Nanobody variants against a HicA-like toxin

The target is the HicA-like toxin of a HicAB toxin-antitoxin system from Chromatiaceae: MMVSTNPDVRALVRWALKQYPWLCLEPGSKHWRLRSERSQDFTPIPVSPSEFKVVKQLRAQIRRLAQQGRGLIDSKRR

The starting nanobody, numbered sequentially rather than by an antibody scheme: QVQLVESGGGLVQAGGSLRLSCAASGFSLRYHNVHWYRQAPGKEREWVAAINYGTGITHYADSVKGRFTISRDNAKNTVYLQMNSLKPEDTAVYYCNVVARDSSGRLTNYWGQGTQVTVSA

Structure prediction before any mutation:
């Protein structure tokens, strides 16, 4: 399954999934999404980014998702 | 409707092995991270292991690393927890867990009923 044509993006996503057991991939309308199981939040994964800074931006979004609060595991009765 | 059913628990002597199963219906485990948790009497539910959807990357709590192995059989829509070198402190009810979207699109925790594991000294 190819979430991006950019090898740096693919490597970063693979690294994130290896570091954070509560991160997962899900299909979105135009892009794959990287999502935390600890919140309702996600970030789209760039398919073919043309700019170097897009990879740095994705890293920041991954850090944000991975460090979000208590999460859904403590949600009401479910 | 999502349903998870754990099985394979039982009584075993310390040093022994058990293999737990988590069978799913109403959705495909192929597309979800699957977690194992356990809960001992009088304690909070504790995360044990996970297998990542898509990549197959596995994760383990430090207390079980090297002794437990999580795996997935997509054809059987089932996740396994192989537990080796069992210790009395592994005694607990073991639950599998998936976070998935409900009919309203909201992320929701789904739990099985649990299976009891008892490790005698």
């Amino acid at each position: 399954m190819m979430v991006s044509t950019n090898p740096d993006v693919r490597a970063l996503v693979r690294w994130a999934l290896k570091q954070y057991p509560w991160l997962c991939l899900e299909p979105g309308s135009k892009h794959w999404r990287l999502r935390s199981e600890r919140s309702q939040d996600f970030t789209p994964i760039p398919v073919s980014p043309s700019e170097f800074k897009v990879v740095k931006q994705l890293r920041a979004q991954i850090r944000r998702l991975a460090q979000q609060g208590r999460g859904l595991i403590d949600s009401k009765r479910r | 409707q999502v349903q998870l059913v754990e099985s394979g628990g039982g009584l075993v002597q310390a040093g022994g092995s058990l293999r737990l199963s988590c069978a799913a219906s109403g959705f495909s485990l192929r597309y979800h991270n699957v977690h194992w948790y356990r809960q001992a009497p009088g304690k909070e539910r504790e995360w044990v292991a996970a297998i990542n959807y898509g990549t197959g990357i596995t994760h383990y709590a430090d207390s079980v690393k090297g002794r437990f192995t999580i795996s997935r059989d997509n054809a059987k829509n089932t996740v396994y927890l192989q537990m080796n070198s069992l210790k009395p402190e592994d005694t607990a009810v073991y639950y599998c867990n998936v976070v998935a979207r409900d009919s309203s699109g909201r992320l929701t925790n789904y739990w099985g009923q649990g299976t009891q594991v008892t490790v005698s000294a």

All structures and binding outcomes here are computed predictions, not measurements.

The first candidate changes the binder's H to W at position 35 (CDR1) and V to N at position 99 (CDR3). Under these replacements, predicted affinity falls sharply from the baseline, which is the starting design. Binder H35 hydrogen-bonds to target E37, and binder V99 rests against that glutamate. The variant has no reliable pose. Added bulk or lost nonpolar contact could be responsible, and both replacements are discarded.

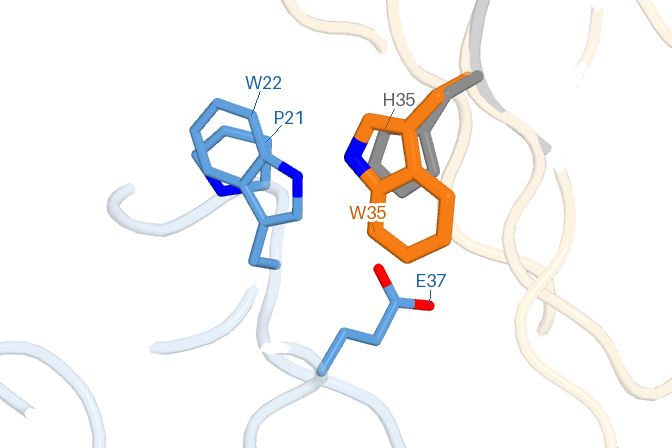
H to W at position 35, overlaid on the earlier pose near target P21, W22 and E37, with the old side chain gray, the new orange and target residues blue. Only one of the repeated predictions is pictured each time, with dashes for its possible hydrogen bonds; the text counts only contacts that most of the models share.

The variant with Y to P at position 53 (CDR2) and R to V at position 101 (CDR3) is a weaker predicted binder than the baseline. Binder Y53 lies against target L25, while binder R101 forms a salt bridge with target E26. Proline constrains the backbone and valine has no charge, so either might explain the uncertain placement that results. Neither is kept.

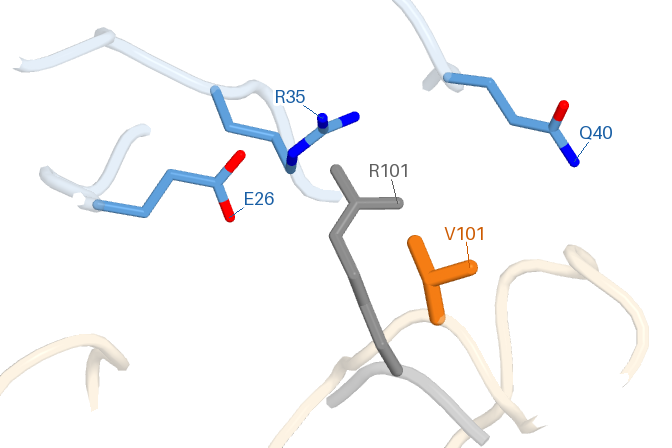
R to V at position 101, with target E26, R35 and Q40.

Replacing N with D at position 52 and Y with H at position 53, both in CDR2, renders the binder more potent in the prediction. Binder H53 keeps the contact with target L25 and adds a hydrogen bond to its backbone, a possible source of the gain. Binder D52 only grazes target L17 and L23, losing the asparagine's bond to the L23 backbone. Binder N33 gains contact with target C24 but loses its hydrogen bond to target E37. The pair enters the baseline.

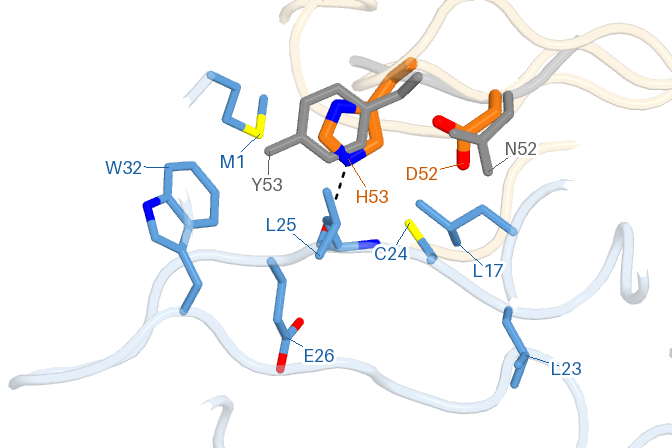
N to D at position 52 and Y to H at position 53, with target L17, L23, C24 and L25.

Under R to L at position 106 (CDR3), predicted affinity drops steeply. Binder R106 leans on target Q40, and with leucine the complex cannot be modelled with confidence. A long polar side chain may suit this spot better, though one contact hardly explains so large a loss. Arginine stays.

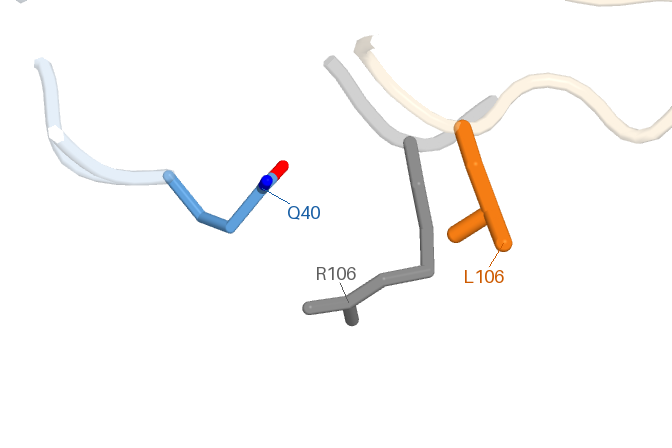
R to L at position 106, overlaid on the earlier pose beside target Q40.

With H to M at position 59 (CDR2) and N to W at position 109 (CDR3), the candidate is a far weaker predicted binder than the baseline. Binder H59 hydrogen-bonds to the backbone of target L17 and touches target K18 and P21, while binder N109 meets target I73 and D74. No dependable pose remains. Methionine cannot replicate that bond and tryptophan may be too large, but their effects are not separated. Both are dropped.

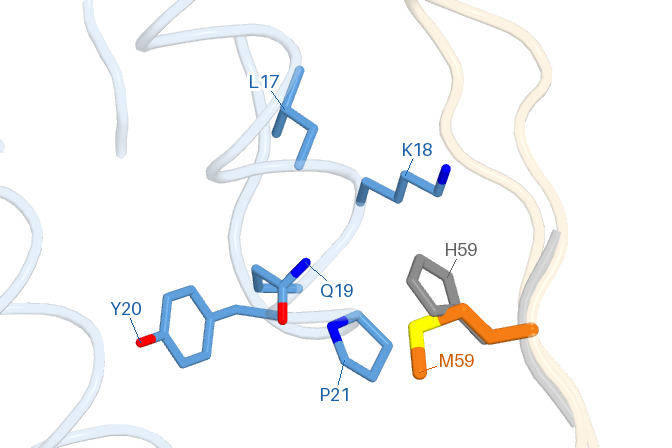
H to M at position 59, overlaid on the earlier pose near target L17, K18 and P21.

Changing H to N at position 32 (CDR1) makes the modelled binding stronger. The histidine only brushes target R35, whereas the asparagine hydrogen-bonds to it. Binder Y31 also gains contact with target P27 and W32, although binder N109 loses target I73. The compact amide seems to let the loop sit closer, and it joins the baseline.

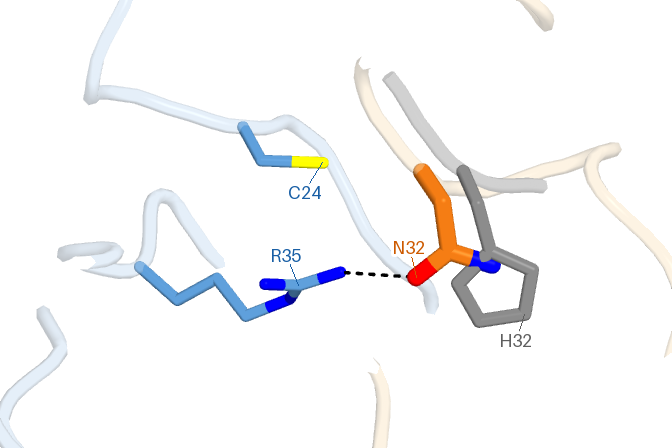
H to N at position 32, with target C24 and R35.

Under L to Q at position 107 (CDR3), computed affinity goes down a long way. Binder L107 nestles against target R35 and Q40, and its backbone hydrogen-bonds to Q40. Glutamine leaves the binding mode unresolved. Both target side chains have nonpolar stems, which probably favor a hydrophobic neighbor, and leucine is retained.

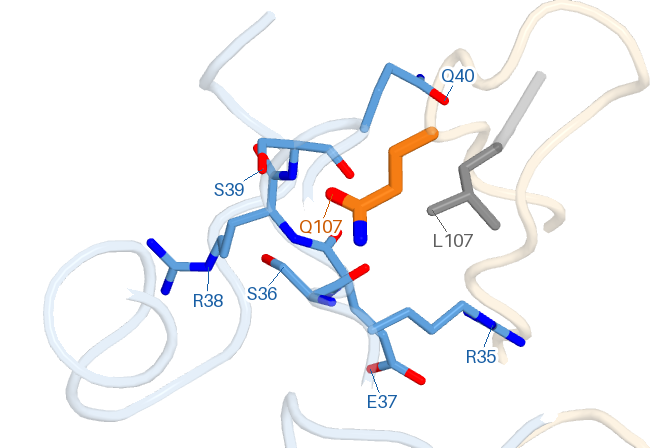
L to Q at position 107, overlaid on the earlier pose near target R35 and Q40.

Combining Y to V at position 31 (CDR1) with L to Q at position 107 gives a much weaker predicted binder than the baseline. Binder Y31 covers target E26, P27 and W32, and its backbone bonds to target R35. Valine offers less surface, but Q107 alone already leaves the pose uncertain, as it is here, so little can be concluded about position 31. Neither replacement is adopted.

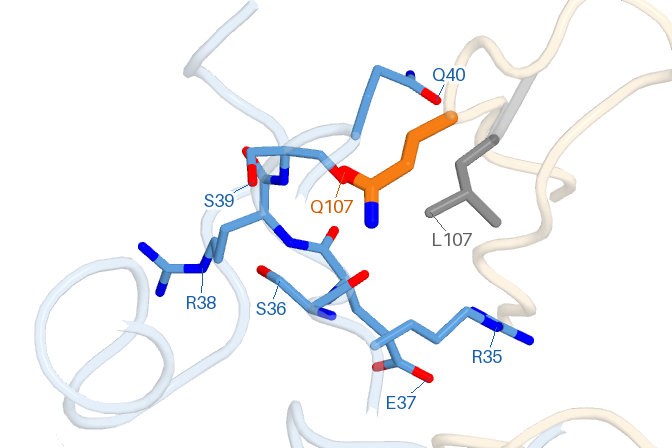
L to Q at position 107 in the double variant, overlaid on the earlier pose near target R35 and Q40.

Replacing V with A at position 99 leaves the binder less potent in the model. Alanine preserves both the backbone hydrogen bond to target R35 and the contact with target E37. Elsewhere, binder L107 loses its packing against target Q40, and binder R106 comes near the like charge of target R77. Valine's extra bulk may help hold CDR3 in place, and it remains.

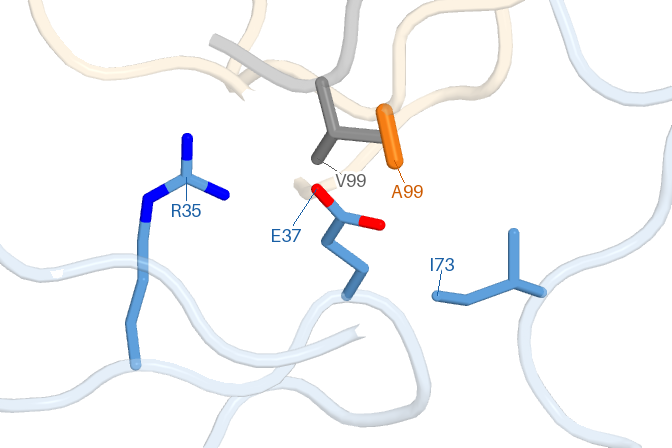
V to A at position 99, with target R35, E37 and I73.

Under R to S at position 101, predicted affinity falls heavily. Binder R101 pairs with target E26, despite the positive charges of target R33 and R35 nearby. Serine yields no trustworthy pose, suggesting that the arginine's reach and salt bridge outweigh any repulsion. The baseline is unchanged.

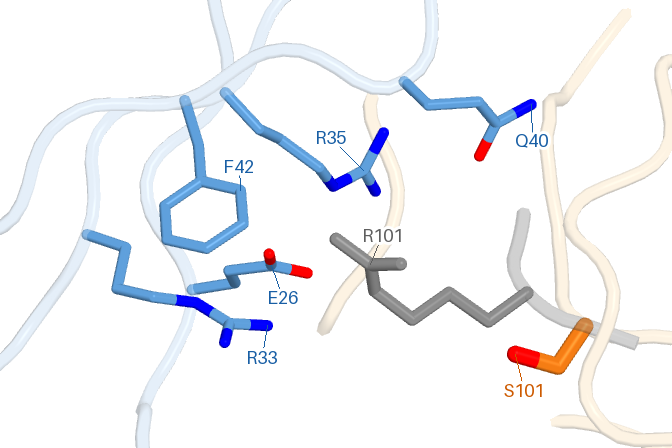
R to S at position 101, overlaid on the earlier pose near target E26, R33 and R35.

The variant with N to S at position 33 (CDR1) is expected to bind far more weakly than the baseline. At this stage binder N33 hydrogen-bonds to target E37 and to the backbone of target P21 and L23, and touches target C24. The serine version cannot be placed reliably, probably because one short hydroxyl cannot serve all the amide's partners. Asparagine stays.

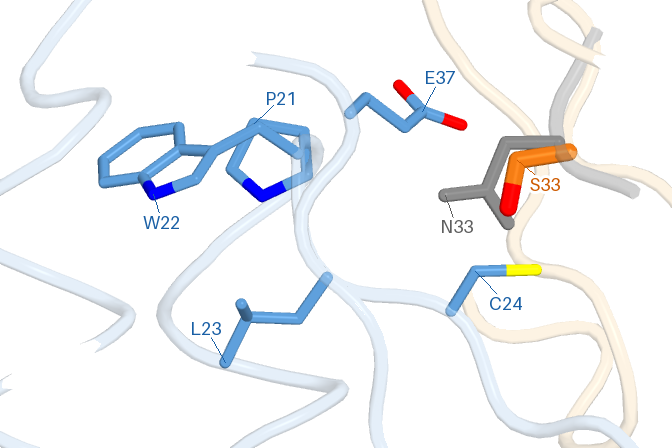
N to S at position 33, overlaid on the earlier pose near target P21, L23, C24 and E37.

Changing L to H at position 107 makes the binder much less potent in the prediction. Leucine's fit against target R35 and Q40 again gives way to an uncertain pose. Together with the glutamine result, this suggests that the site wants an aliphatic side chain over a polar one. Histidine is set aside.

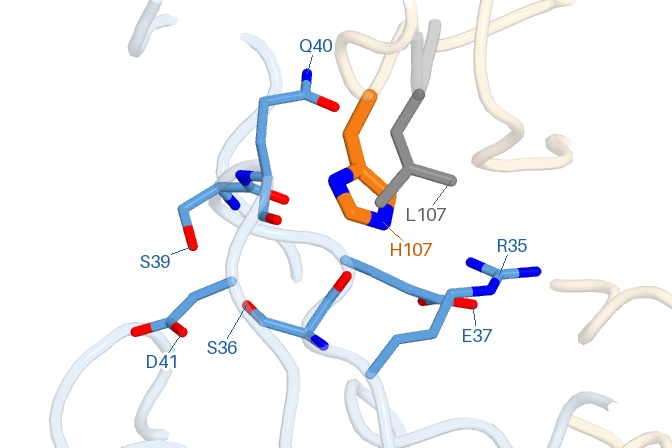
L to H at position 107, overlaid on the earlier pose near target R35 and Q40.

Under D to N at position 102 and T to R at position 108, both in CDR3, modelled affinity drops sharply. Neither original residue touches the target consistently, so the contacts do not explain why the variant lacks a credible pose. Altered loop shape or added positive charge might contribute. The pair is discarded.

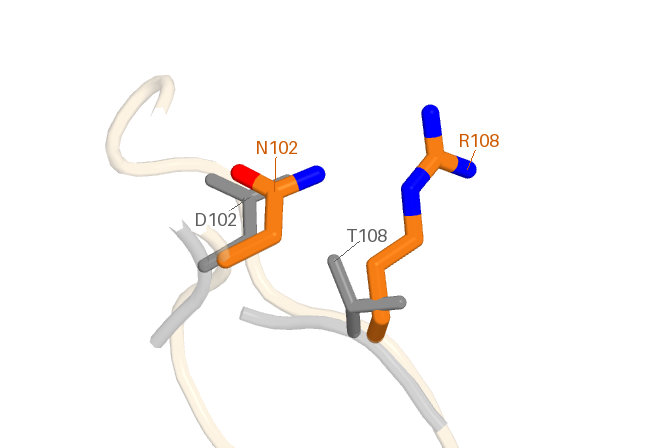
D to N at position 102 and T to R at position 108, overlaid on the earlier pose, with no target residue near enough to draw.

The variant with R to V at position 101, now on its own, is a far weaker predicted binder than the baseline. Valine cannot form the salt bridge to target E26, and no firm pose emerges. Since polar serine and nonpolar valine fare alike, the missing length and charge are the likely cause. Arginine is kept.

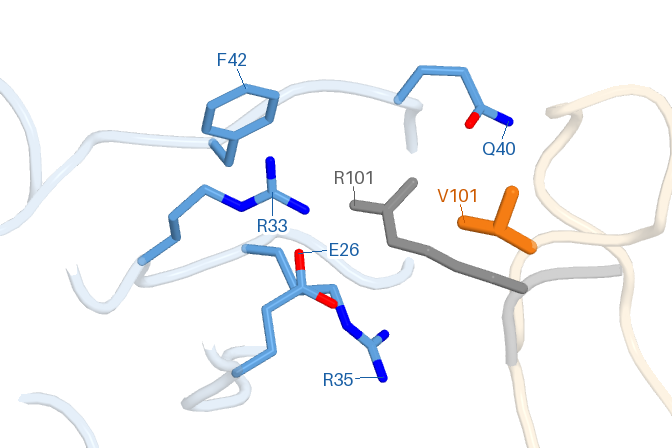
R to V at position 101, overlaid on the earlier pose near target E26, R33 and R35.

Replacing D with N at position 52 renders the binder more potent in the prediction. Binder D52 grazes target L17 and C24, and the restored asparagine grazes those plus target L23 and L25. Such light contacts explain little, but a neutral amide may suit this uncharged patch better than a carboxylate. The reversion enters the baseline, and hints that H53 drove the earlier paired gain.

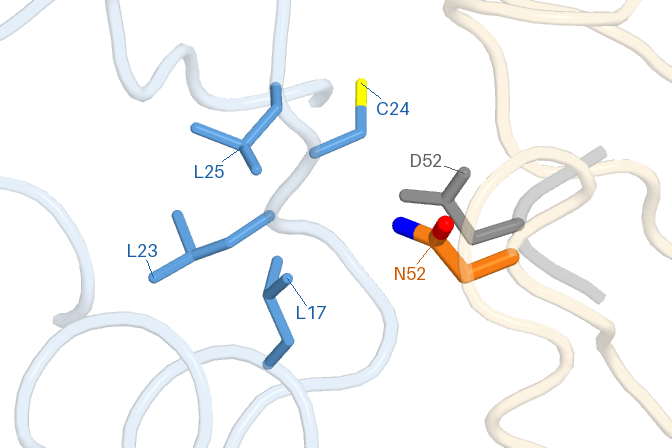
D to N at position 52, with target L17, L23, C24 and L25.

Under Y to F at position 31, predicted affinity holds about steady. Phenylalanine keeps the contacts with target E26, P27 and W32 and the backbone bond to target R35, so the hydroxyl appears dispensable. The baseline retains tyrosine.

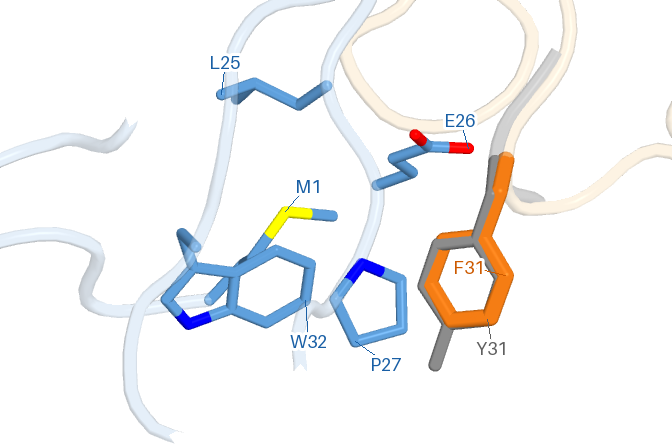
Y to F at position 31, with target E26, P27 and W32.

The best design overall carries H to N at position 32 and Y to H at position 53. It is predicted to bind far better than the starting design, with a moderately confident interface, although binder H53 is not among its steady contacts.

Its sequence is: QVQLVESGGGLVQAGGSLRLSCAASGFSLRYNNVHWYRQAPGKEREWVAAINHGTGITHYADSVKGRFTISRDNAKNTVYLQMNSLKPEDTAVYYCNVVARDSSGRLTNYWGQGTQVTVSA

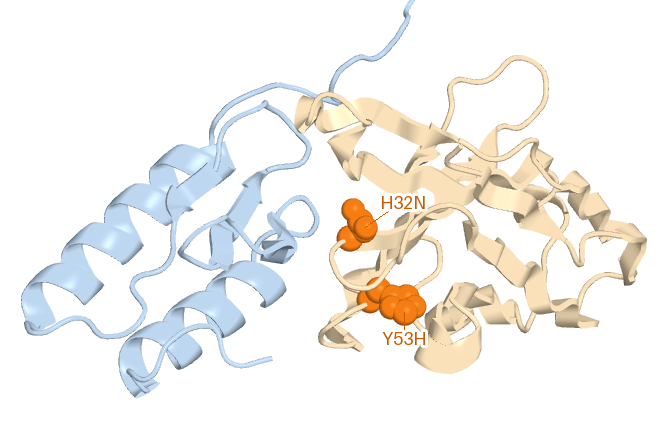
The whole final complex, with the target pale blue, the binder pale orange and side chains that differ from the start as orange spheres.

Against this target, the predictions favor a CDR1 with an aromatic ring at position 31 over target P27 and W32, asparagine at 32 bonding to target R35, and asparagine at 33 bridging target E37 and the P21 and L23 backbone. In CDR3 they favor valine at 99 beside target E37, arginine at 101 for target E26, arginine at 106 beside target Q40, and leucine at 107 against target R35 and Q40. In CDR2 they favor neutral asparagine at 52 and, less certainly, histidine at 53. Binder H35 and H59 hydrogen-bond to target E37 and the target L17 backbone respectively, though neither is tested alone.

The predictions argue against shortening the side chain at binder position 33 or 99, placing short uncharged residues at 101, leucine at 106, polar residues at 107 or a negative charge at 52. They also caution against assuming that CDR3 residues without target contacts are free to change.